# Mutating a minibinder against a DinB family protein

The binder covers a largely hydrophobic helix on a DinB family protein from Mucilaginibacter, along with the loop that follows it and a neighbouring patch rich in histidine and arginine. It is a 65-residue minibinder whose second and third helices lie against the hydrophobic surface while its C-terminal tail reaches the polar patch.

Target sequence: MKIPPTRKAIDEALDTYRALLDTIPDDQFDITPRDGSWSYAEVYSHILQATIGSTIAAERCANGTCGSTREGLTLVGRLALSLNYMPKVKATAEGAKIPVKKLTKEEARNLLIKCRGRLDTITDKIKDAPPHSKFKHSRFGMMNAAQWFKFILVHLKHHLRQVDRISSKLA

Starting binder sequence: MEEALRKLLKAIADEDFKEFERLAHEVVKLEPFTPDETARLRKIHDAYMEARHKYDPAYRDFEKV

Every structure and binding outcome here is computed, and none comes from an experiment. Each design mutates the running best, which at first is the starting binder.

## Arg60 to Met

Problem: In terms of predicted binding, is the Arg60 to Met design an improvement or a regression over the running best?

Solution: A regression. Arg60, in the binder's tail, only grazes the target's Val89 and Lys90, yet with methionine the binder cannot be placed reliably. Such faint contacts do not explain the loss.

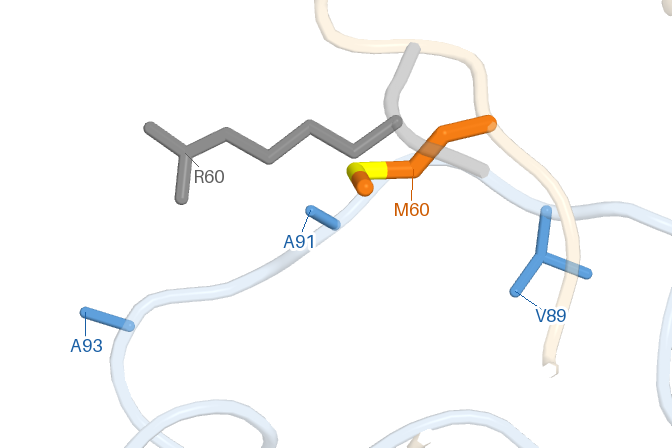
Arg60 to Met, with the old side chain gray, the new one orange and the target's Val89, Ala91 and Ala93 blue. Each close-up shows one of several predicted models, with close polar atoms joined by dashes; the text goes by what most predictions agree on, which may be fewer bonds.

## Val28 to Glu

Problem: If Val28 to Glu is the only difference from the running best, does predicted binding remain the same?

Solution: No, it falls sharply. Val28, on the binder's second helix, rests against the target's Arg78 and Leu79. With glutamate, no dependable bound arrangement emerges, perhaps because this long, charged side chain fits poorly beside the leucine.

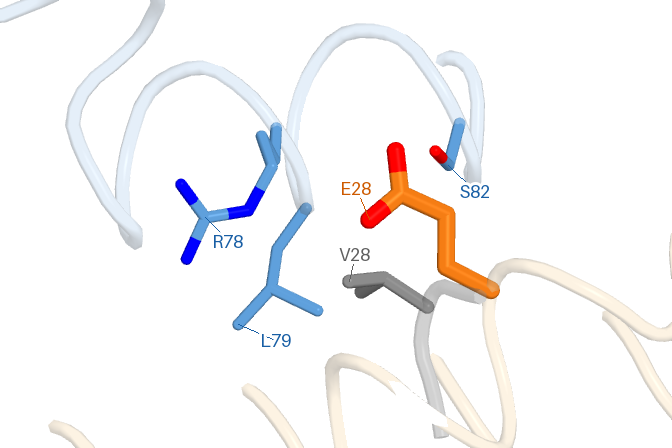
Val28 to Glu beside the target's Arg78, Leu79 and Ser82.

## Leu41 to Phe

Problem: Is Leu41 to Phe a gain, a loss or neutral for predicted binding?

Solution: A loss. Leu41, on the binder's third helix, meets the target's Leu83, and with phenylalanine the binder's placement becomes uncertain. Both side chains are hydrophobic, so the ring's size or shape may be the difficulty.

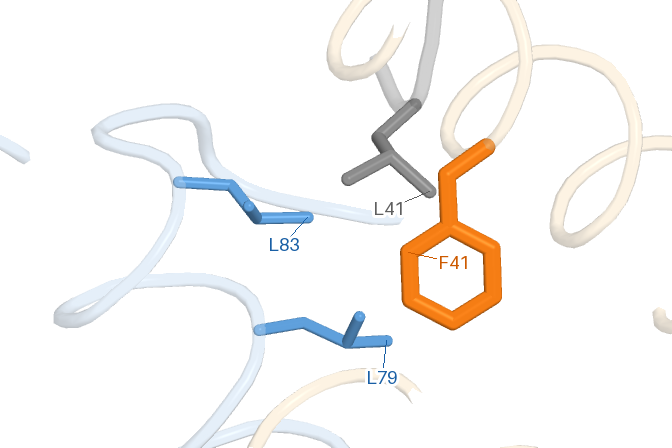
Leu41 to Phe near the target's Leu79 and Leu83.

## Arg42 to His and Phe62 to Gln

Problem: Is the design with Arg42 to His and Phe62 to Gln an improvement or a regression in modelled binding?

Solution: A regression. On the third helix, Arg42 lies against the target's Leu83 and Tyr85 and hydrogen bonds to the backbone of Leu83 and Asn84. Histidine keeps all but the Asn84 bond. In the tail, Phe62 touches the target's Gly95, Ala96 and Arg139, while glutamine reaches only Arg139. Either mutation could be responsible.

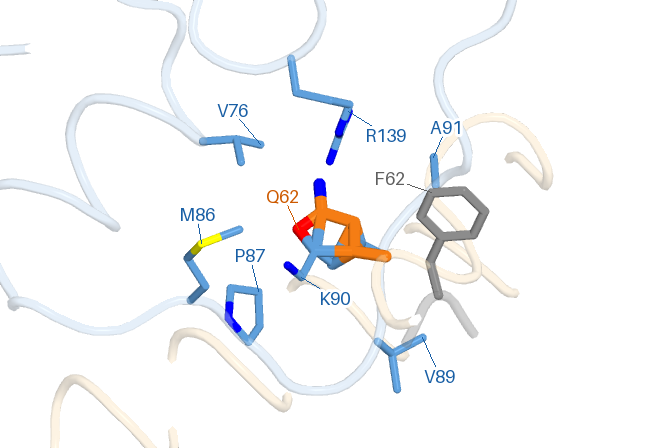
Phe62 to Gln among target residues including Val76, Pro87, Val89 and Arg139.

## Arg42 to Glu

Problem: With Arg42 to Glu as the only change, is binding expected to stay the same?

Solution: No, it is expected to drop steeply. Arginine covers the target's Leu83 and Tyr85, whereas glutamate leaves the binder without a convincing position. A negative charge probably suits neither those side chains nor the nearby backbone oxygens.

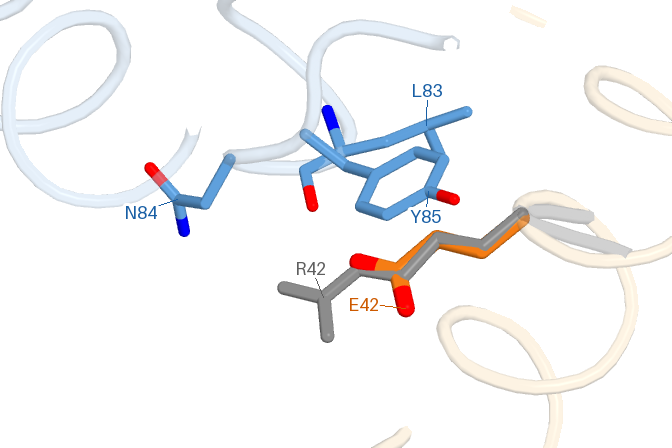
Arg42 to Glu, laid onto the earlier pose, with the target's Leu83, Asn84 and Tyr85.

## His45 to Phe

Problem: Does His45 to Phe count as a gain, a loss or neutral for predicted binding?

Solution: A large gain, and this design becomes the running best. His45, on the third helix, touches the target's Leu79 and Pro87. Phenylalanine keeps both and adds Val76, Ala80 and Leu83, so the larger, nonpolar ring appears to fill a hydrophobic hollow. Elsewhere, binder Phe20 reaches target Leu75, and binder Glu31 forms a salt bridge with target Arg78.

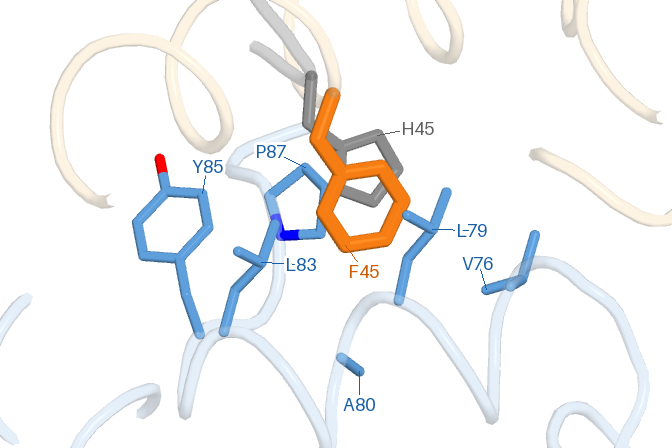
His45 to Phe amid the target's Val76, Leu79, Ala80, Leu83, Tyr85 and Pro87.

## Val28 to Asp and Ala58 to Trp

Problem: In predicted binding, is Val28 to Asp with Ala58 to Trp an improvement or a regression?

Solution: Neither. It performs on par, and the running best stands. Aspartate keeps valine's contact with target Arg78, adding a salt bridge to it and a hydrogen bond to target Ser82, but binder Glu31 loses those same bonds. In the tail, Ala58 only skims target Arg139, while tryptophan lies against it and target Val76, and its backbone bonds to Arg139. The mutations may offset each other, or each may matter little.

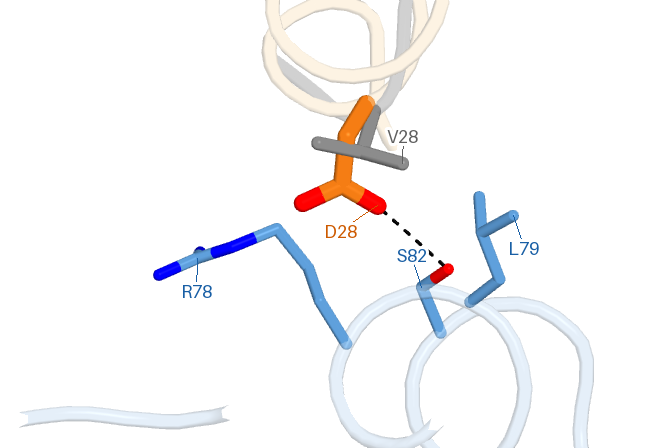
Val28 to Asp with the target's Arg78, Leu79 and Ser82.

## Val28 to Lys and Leu41 to Glu

Problem: If Val28 to Lys and Leu41 to Glu are the only differences, does computed binding hold steady?

Solution: No, it decreases greatly. Val28 touches target Arg78 and Leu41 touches target Leu83, but the mutated binder has no trustworthy placement. Lysine may repel the arginine, and glutamate may be costly to bury against leucine. Their effects cannot be separated.

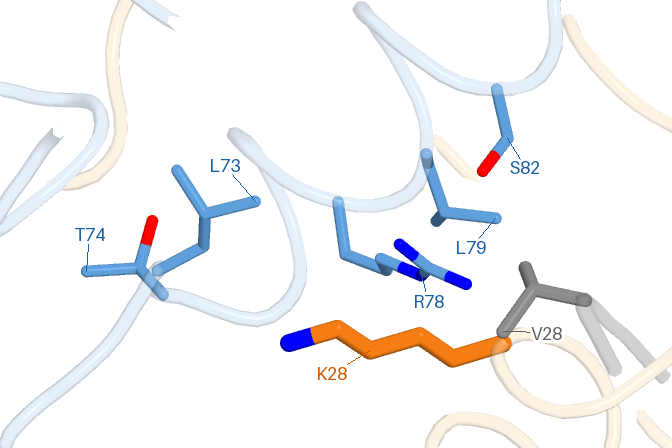
Val28 to Lys, laid onto the earlier pose, near the target's Arg78, Leu79 and Ser82.

## Val65 to Leu

Problem: Is Val65 to Leu a gain, a loss or neutral for modelled binding?

Solution: Neutral, so valine stays. At the binder's C-terminus, either side chain sits against the target's Met86 and Arg139. Backbone hydrogen bonds to the target's His46 and His155 persist, though the one to His159 goes. The site seems to tolerate a slightly larger aliphatic group.

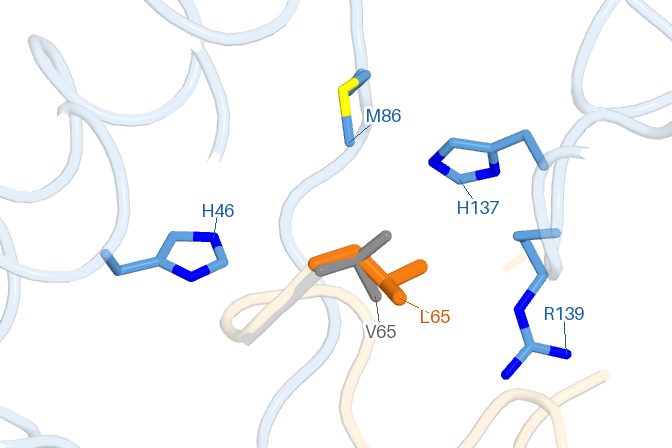
Val65 to Leu with the target's His46, Met86, His137 and Arg139.

## His25 to Asn

Problem: Is His25 to Asn an improvement or a regression in predicted binding?

Solution: Neither, and histidine is retained. His25, on the second helix, leans on target Leu75, whereas asparagine touches and hydrogen bonds to target Arg78. The binder's Val28 and Glu31 lose their hold on that arginine, which suggests an even trade.

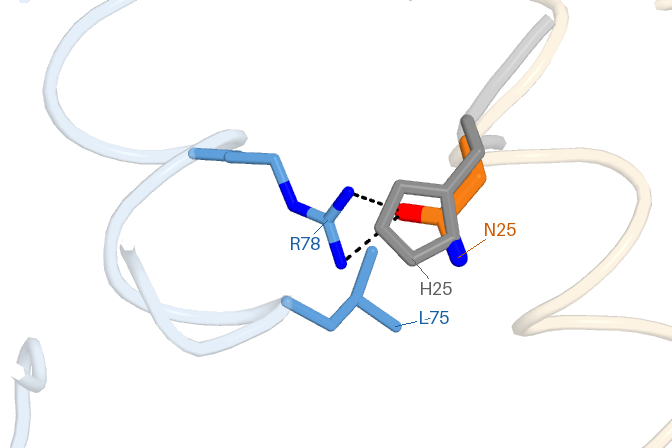
His25 to Asn beside the target's Leu75 and Arg78.

## Thr38 to Ile and Phe62 to Asn

Problem: With only Thr38 to Ile and Phe62 to Asn, does predicted binding remain the same?

Solution: Yes, roughly, and neither is kept. Position 38, on the third helix, hardly reaches target Leu83 with either side chain. In the running best, Phe62 lies against the target's Val76, Met86, Pro87 and Arg139. Asparagine exchanges this packing for a hydrogen bond to the Pro87 backbone, which may compensate, while its own backbone still bonds to target His158.

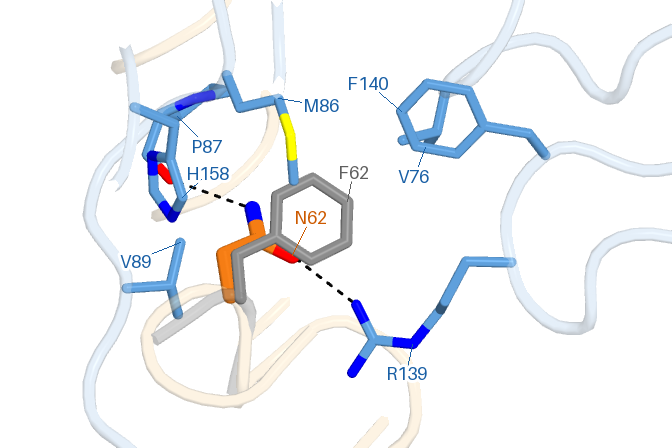
Phe62 to Asn among the target's Val76, Met86, Pro87, Arg139 and His158.

## Arg42 to Ile

Problem: For computed binding, is Arg42 to Ile a gain, a loss or neutral?

Solution: A gain, and Ile42 joins Phe45 in the running best. Isoleucine gives up arginine's hydrogen bonds to the target backbone but stays against the target's Leu83 and Tyr85. Binder Phe45 now also touches Tyr85, and binder Asp61 hydrogen bonds to target Thr92. Compact hydrophobic packing seems to be worth more here than the lost bonds.

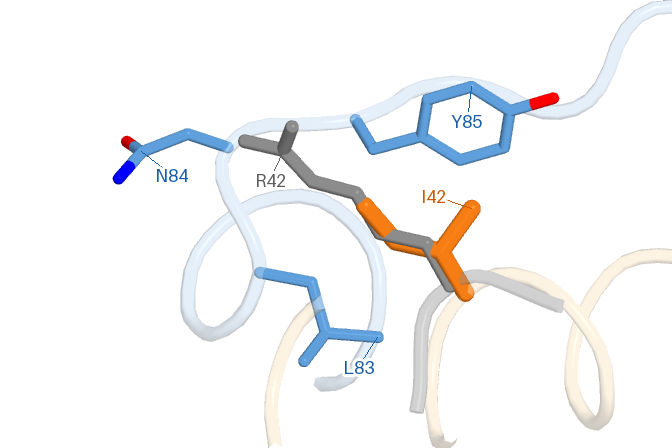
Arg42 to Ile with the target's Leu83, Asn84 and Tyr85.

## Phe20 to Asp

Problem: In modelled binding, is Phe20 to Asp an improvement or a regression?

Solution: A regression. Phe20, on the second helix, covers part of target Leu75, while aspartate makes no lasting contact and probably leaves the leucine more exposed. Farther away, binder Glu63 loses contacts with the target's Val89 and Lys90.

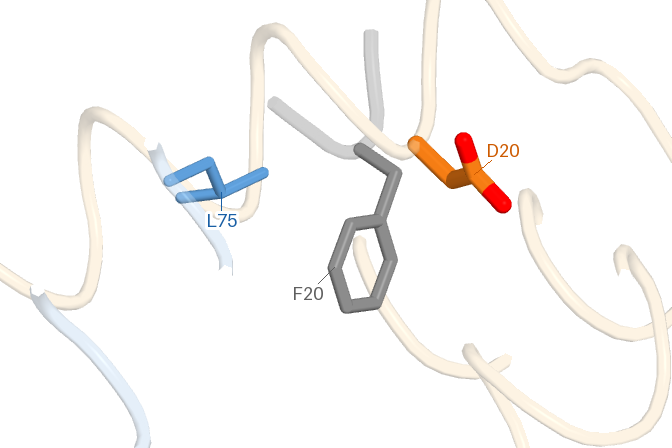
Phe20 to Asp near the target's Leu75.

## Ile42 to Thr

Problem: If Ile42 to Thr is the sole difference, is predicted binding unchanged?

Solution: No, it decreases. Threonine keeps isoleucine's contact with target Tyr85 but not with target Leu83. Binder Phe45 also loses Tyr85, and binder Asp61 its bonds to target Thr92. Though branched like isoleucine, threonine is probably too small and polar for this spot.

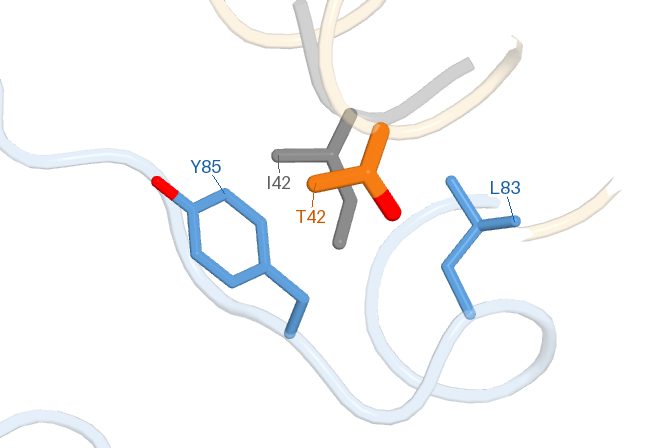
Ile42 to Thr beside the target's Leu83 and Tyr85.

## Glu21 to Leu

Problem: Is Glu21 to Leu a gain, a loss or neutral for predicted binding?

Solution: A large loss. Both side chains touch target Leu75 from the second helix, so the local contact does not explain it. Distant contacts shift, with binder Ala58 losing its backbone bond to target Arg139 and binder Tyr59 leaving target Val76. The binder may be sitting differently as a whole.

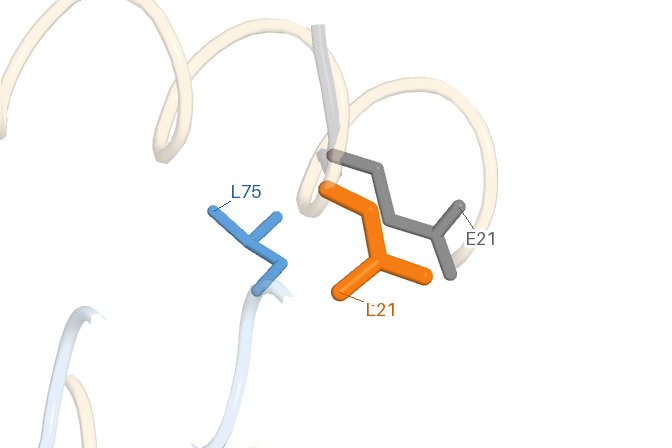
Glu21 to Leu next to the target's Leu75.

## Val28 to Leu and Lys64 to Asn

Problem: Is Val28 to Leu with Lys64 to Asn an improvement or a regression in computed binding?

Solution: An improvement, and both mutations enter the running best. Where Val28 touches only target Arg78, the longer leucine also reaches Leu79. In the tail, asparagine keeps lysine's contact with target Trp38, drops Ala91 and hydrogen bonds to target Gln162. Binder Glu63 also gains bonds to the target's His158 and Arg165. The benefit could come from either mutation or both.

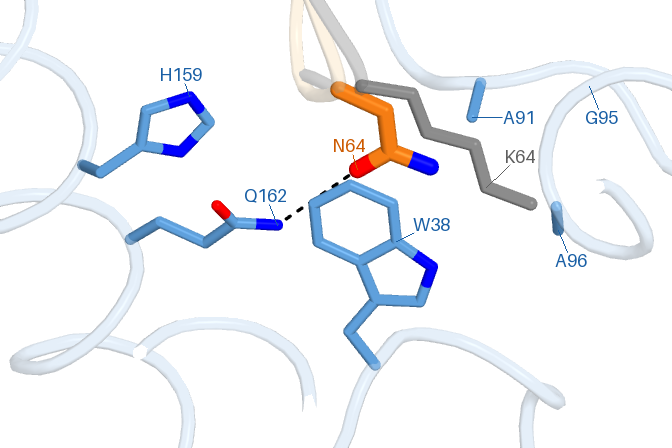
Lys64 to Asn among target residues including Trp38, Ala91 and Gln162.

## Arg60 to Glu

Problem: With Arg60 to Glu alone, does modelled binding stay the same?

Solution: No, it decreases. The backbone of Arg60 now hydrogen bonds to target Arg139, but glutamate merely brushes that residue, and binder Ala58 loses its bond there too. Since methionine also fares worse, arginine may help maintain the shape of the tail.

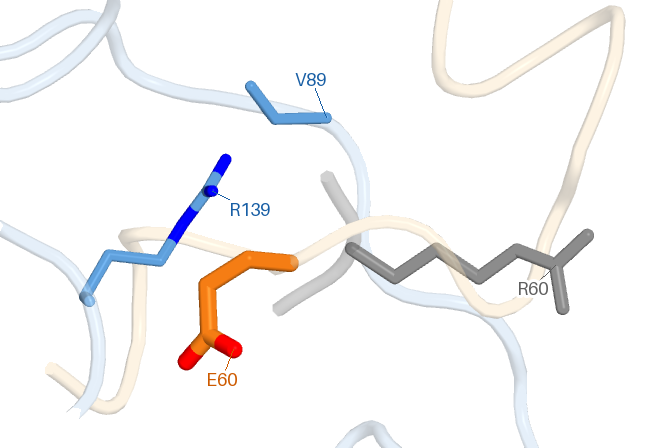
Arg60 to Glu with the target's Val89 and Arg139.

## Phe45 to Val and Asp61 to Ser

Problem: Is Phe45 to Val with Asp61 to Ser a gain, a loss or neutral for predicted binding?

Solution: A large loss. Valine retains the target's Leu79 and Pro87 but gives up the ring's contacts with Val76, Ala80, Leu83 and Tyr85. In the tail, Asp61 rests on the target's Ala91 and Thr92 and bonds to the latter, while serine only grazes Lys90. Emptying the hydrophobic hollow is a plausible cause, though both mutations may contribute.

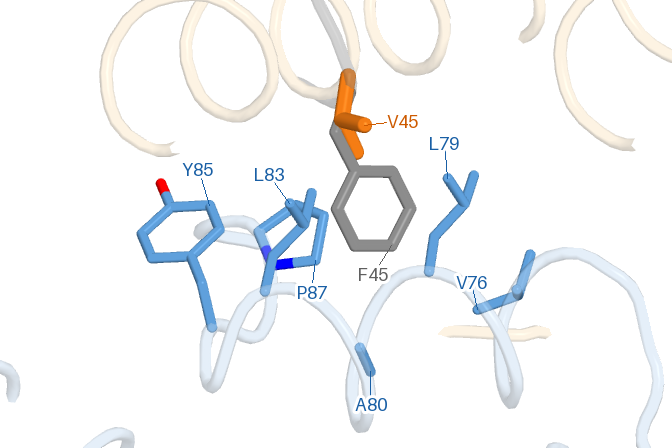
Phe45 to Val amid the target's Val76, Leu79, Ala80, Leu83, Tyr85 and Pro87.

## Phe45 to Gly and Asp61 to Pro

Problem: In predicted binding, is Phe45 to Gly with Asp61 to Pro an improvement or a regression?

Solution: A regression. Glycine removes the ring's packing, leaving a faint touch on target Tyr85. Proline abandons aspartate's contacts with the target's Ala91 and Thr92 but meets Val76 and bonds through its backbone to Arg139. Binder Leu28 also reaches the target's Ser82 and Leu83. These new contacts may cushion the loss, though neither mutation is isolated.

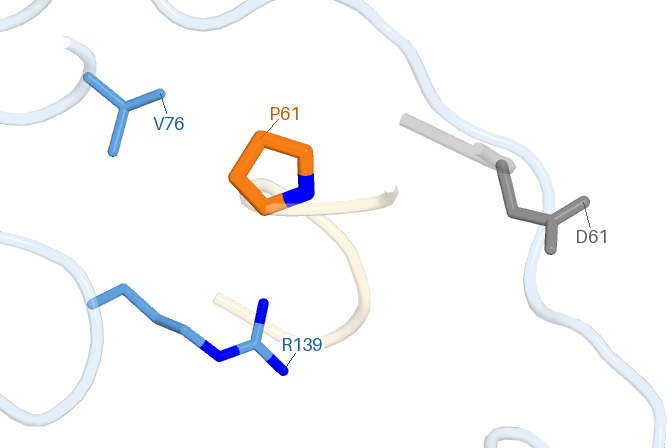
Asp61 to Pro, with the old binder laid onto the new pose, near the target's Val76 and Arg139.

## The overall best and what the target wants

The overall best carries His45 to Phe, Arg42 to Ile, Val28 to Leu and Lys64 to Asn. It is predicted to bind far better than the start, and its interface is modelled with confidence.

Final binder sequence: MEEALRKLLKAIADEDFKEFERLAHEVLKLEPFTPDETARLIKIFDAYMEARHKYDPAYRDFENV

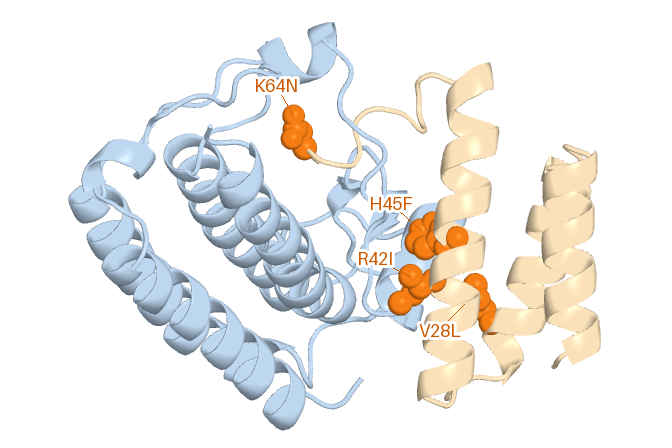
The whole final complex, with the target pale blue, the binder pale orange and the side chains that differ from the start as orange spheres.

The predictions favor well-fitted hydrophobic cover for the target surface from Leu75 to Pro87. On the binder's third helix, that means phenylalanine at 45 above all, isoleucine at 42 against the target's Leu83 and Tyr85, and leucine at 41. On the second helix, they favor Phe20 and Glu21 beside target Leu75, and leucine at 28, whose benefit is seen only together with Asn64.

In the binder's tail, they favor keeping Arg60 and a network of hydrogen bonds, many from the backbone, to the target's Thr92, Arg139, Gln162 and histidines. Leucine is tolerated at binder position 65, as is asparagine at 62 when paired with Ile38. Asparagine is also tolerated at 25 on the second helix.

The predictions disfavor glutamate at binder positions 28, 42 and 60, aspartate at 20 and threonine at 42, and paired mutations suggest avoiding small side chains at 45. Hydrophobic substitutions also have to suit their site, since leucine at 21, phenylalanine at 41 and methionine at 60 all lower predicted binding.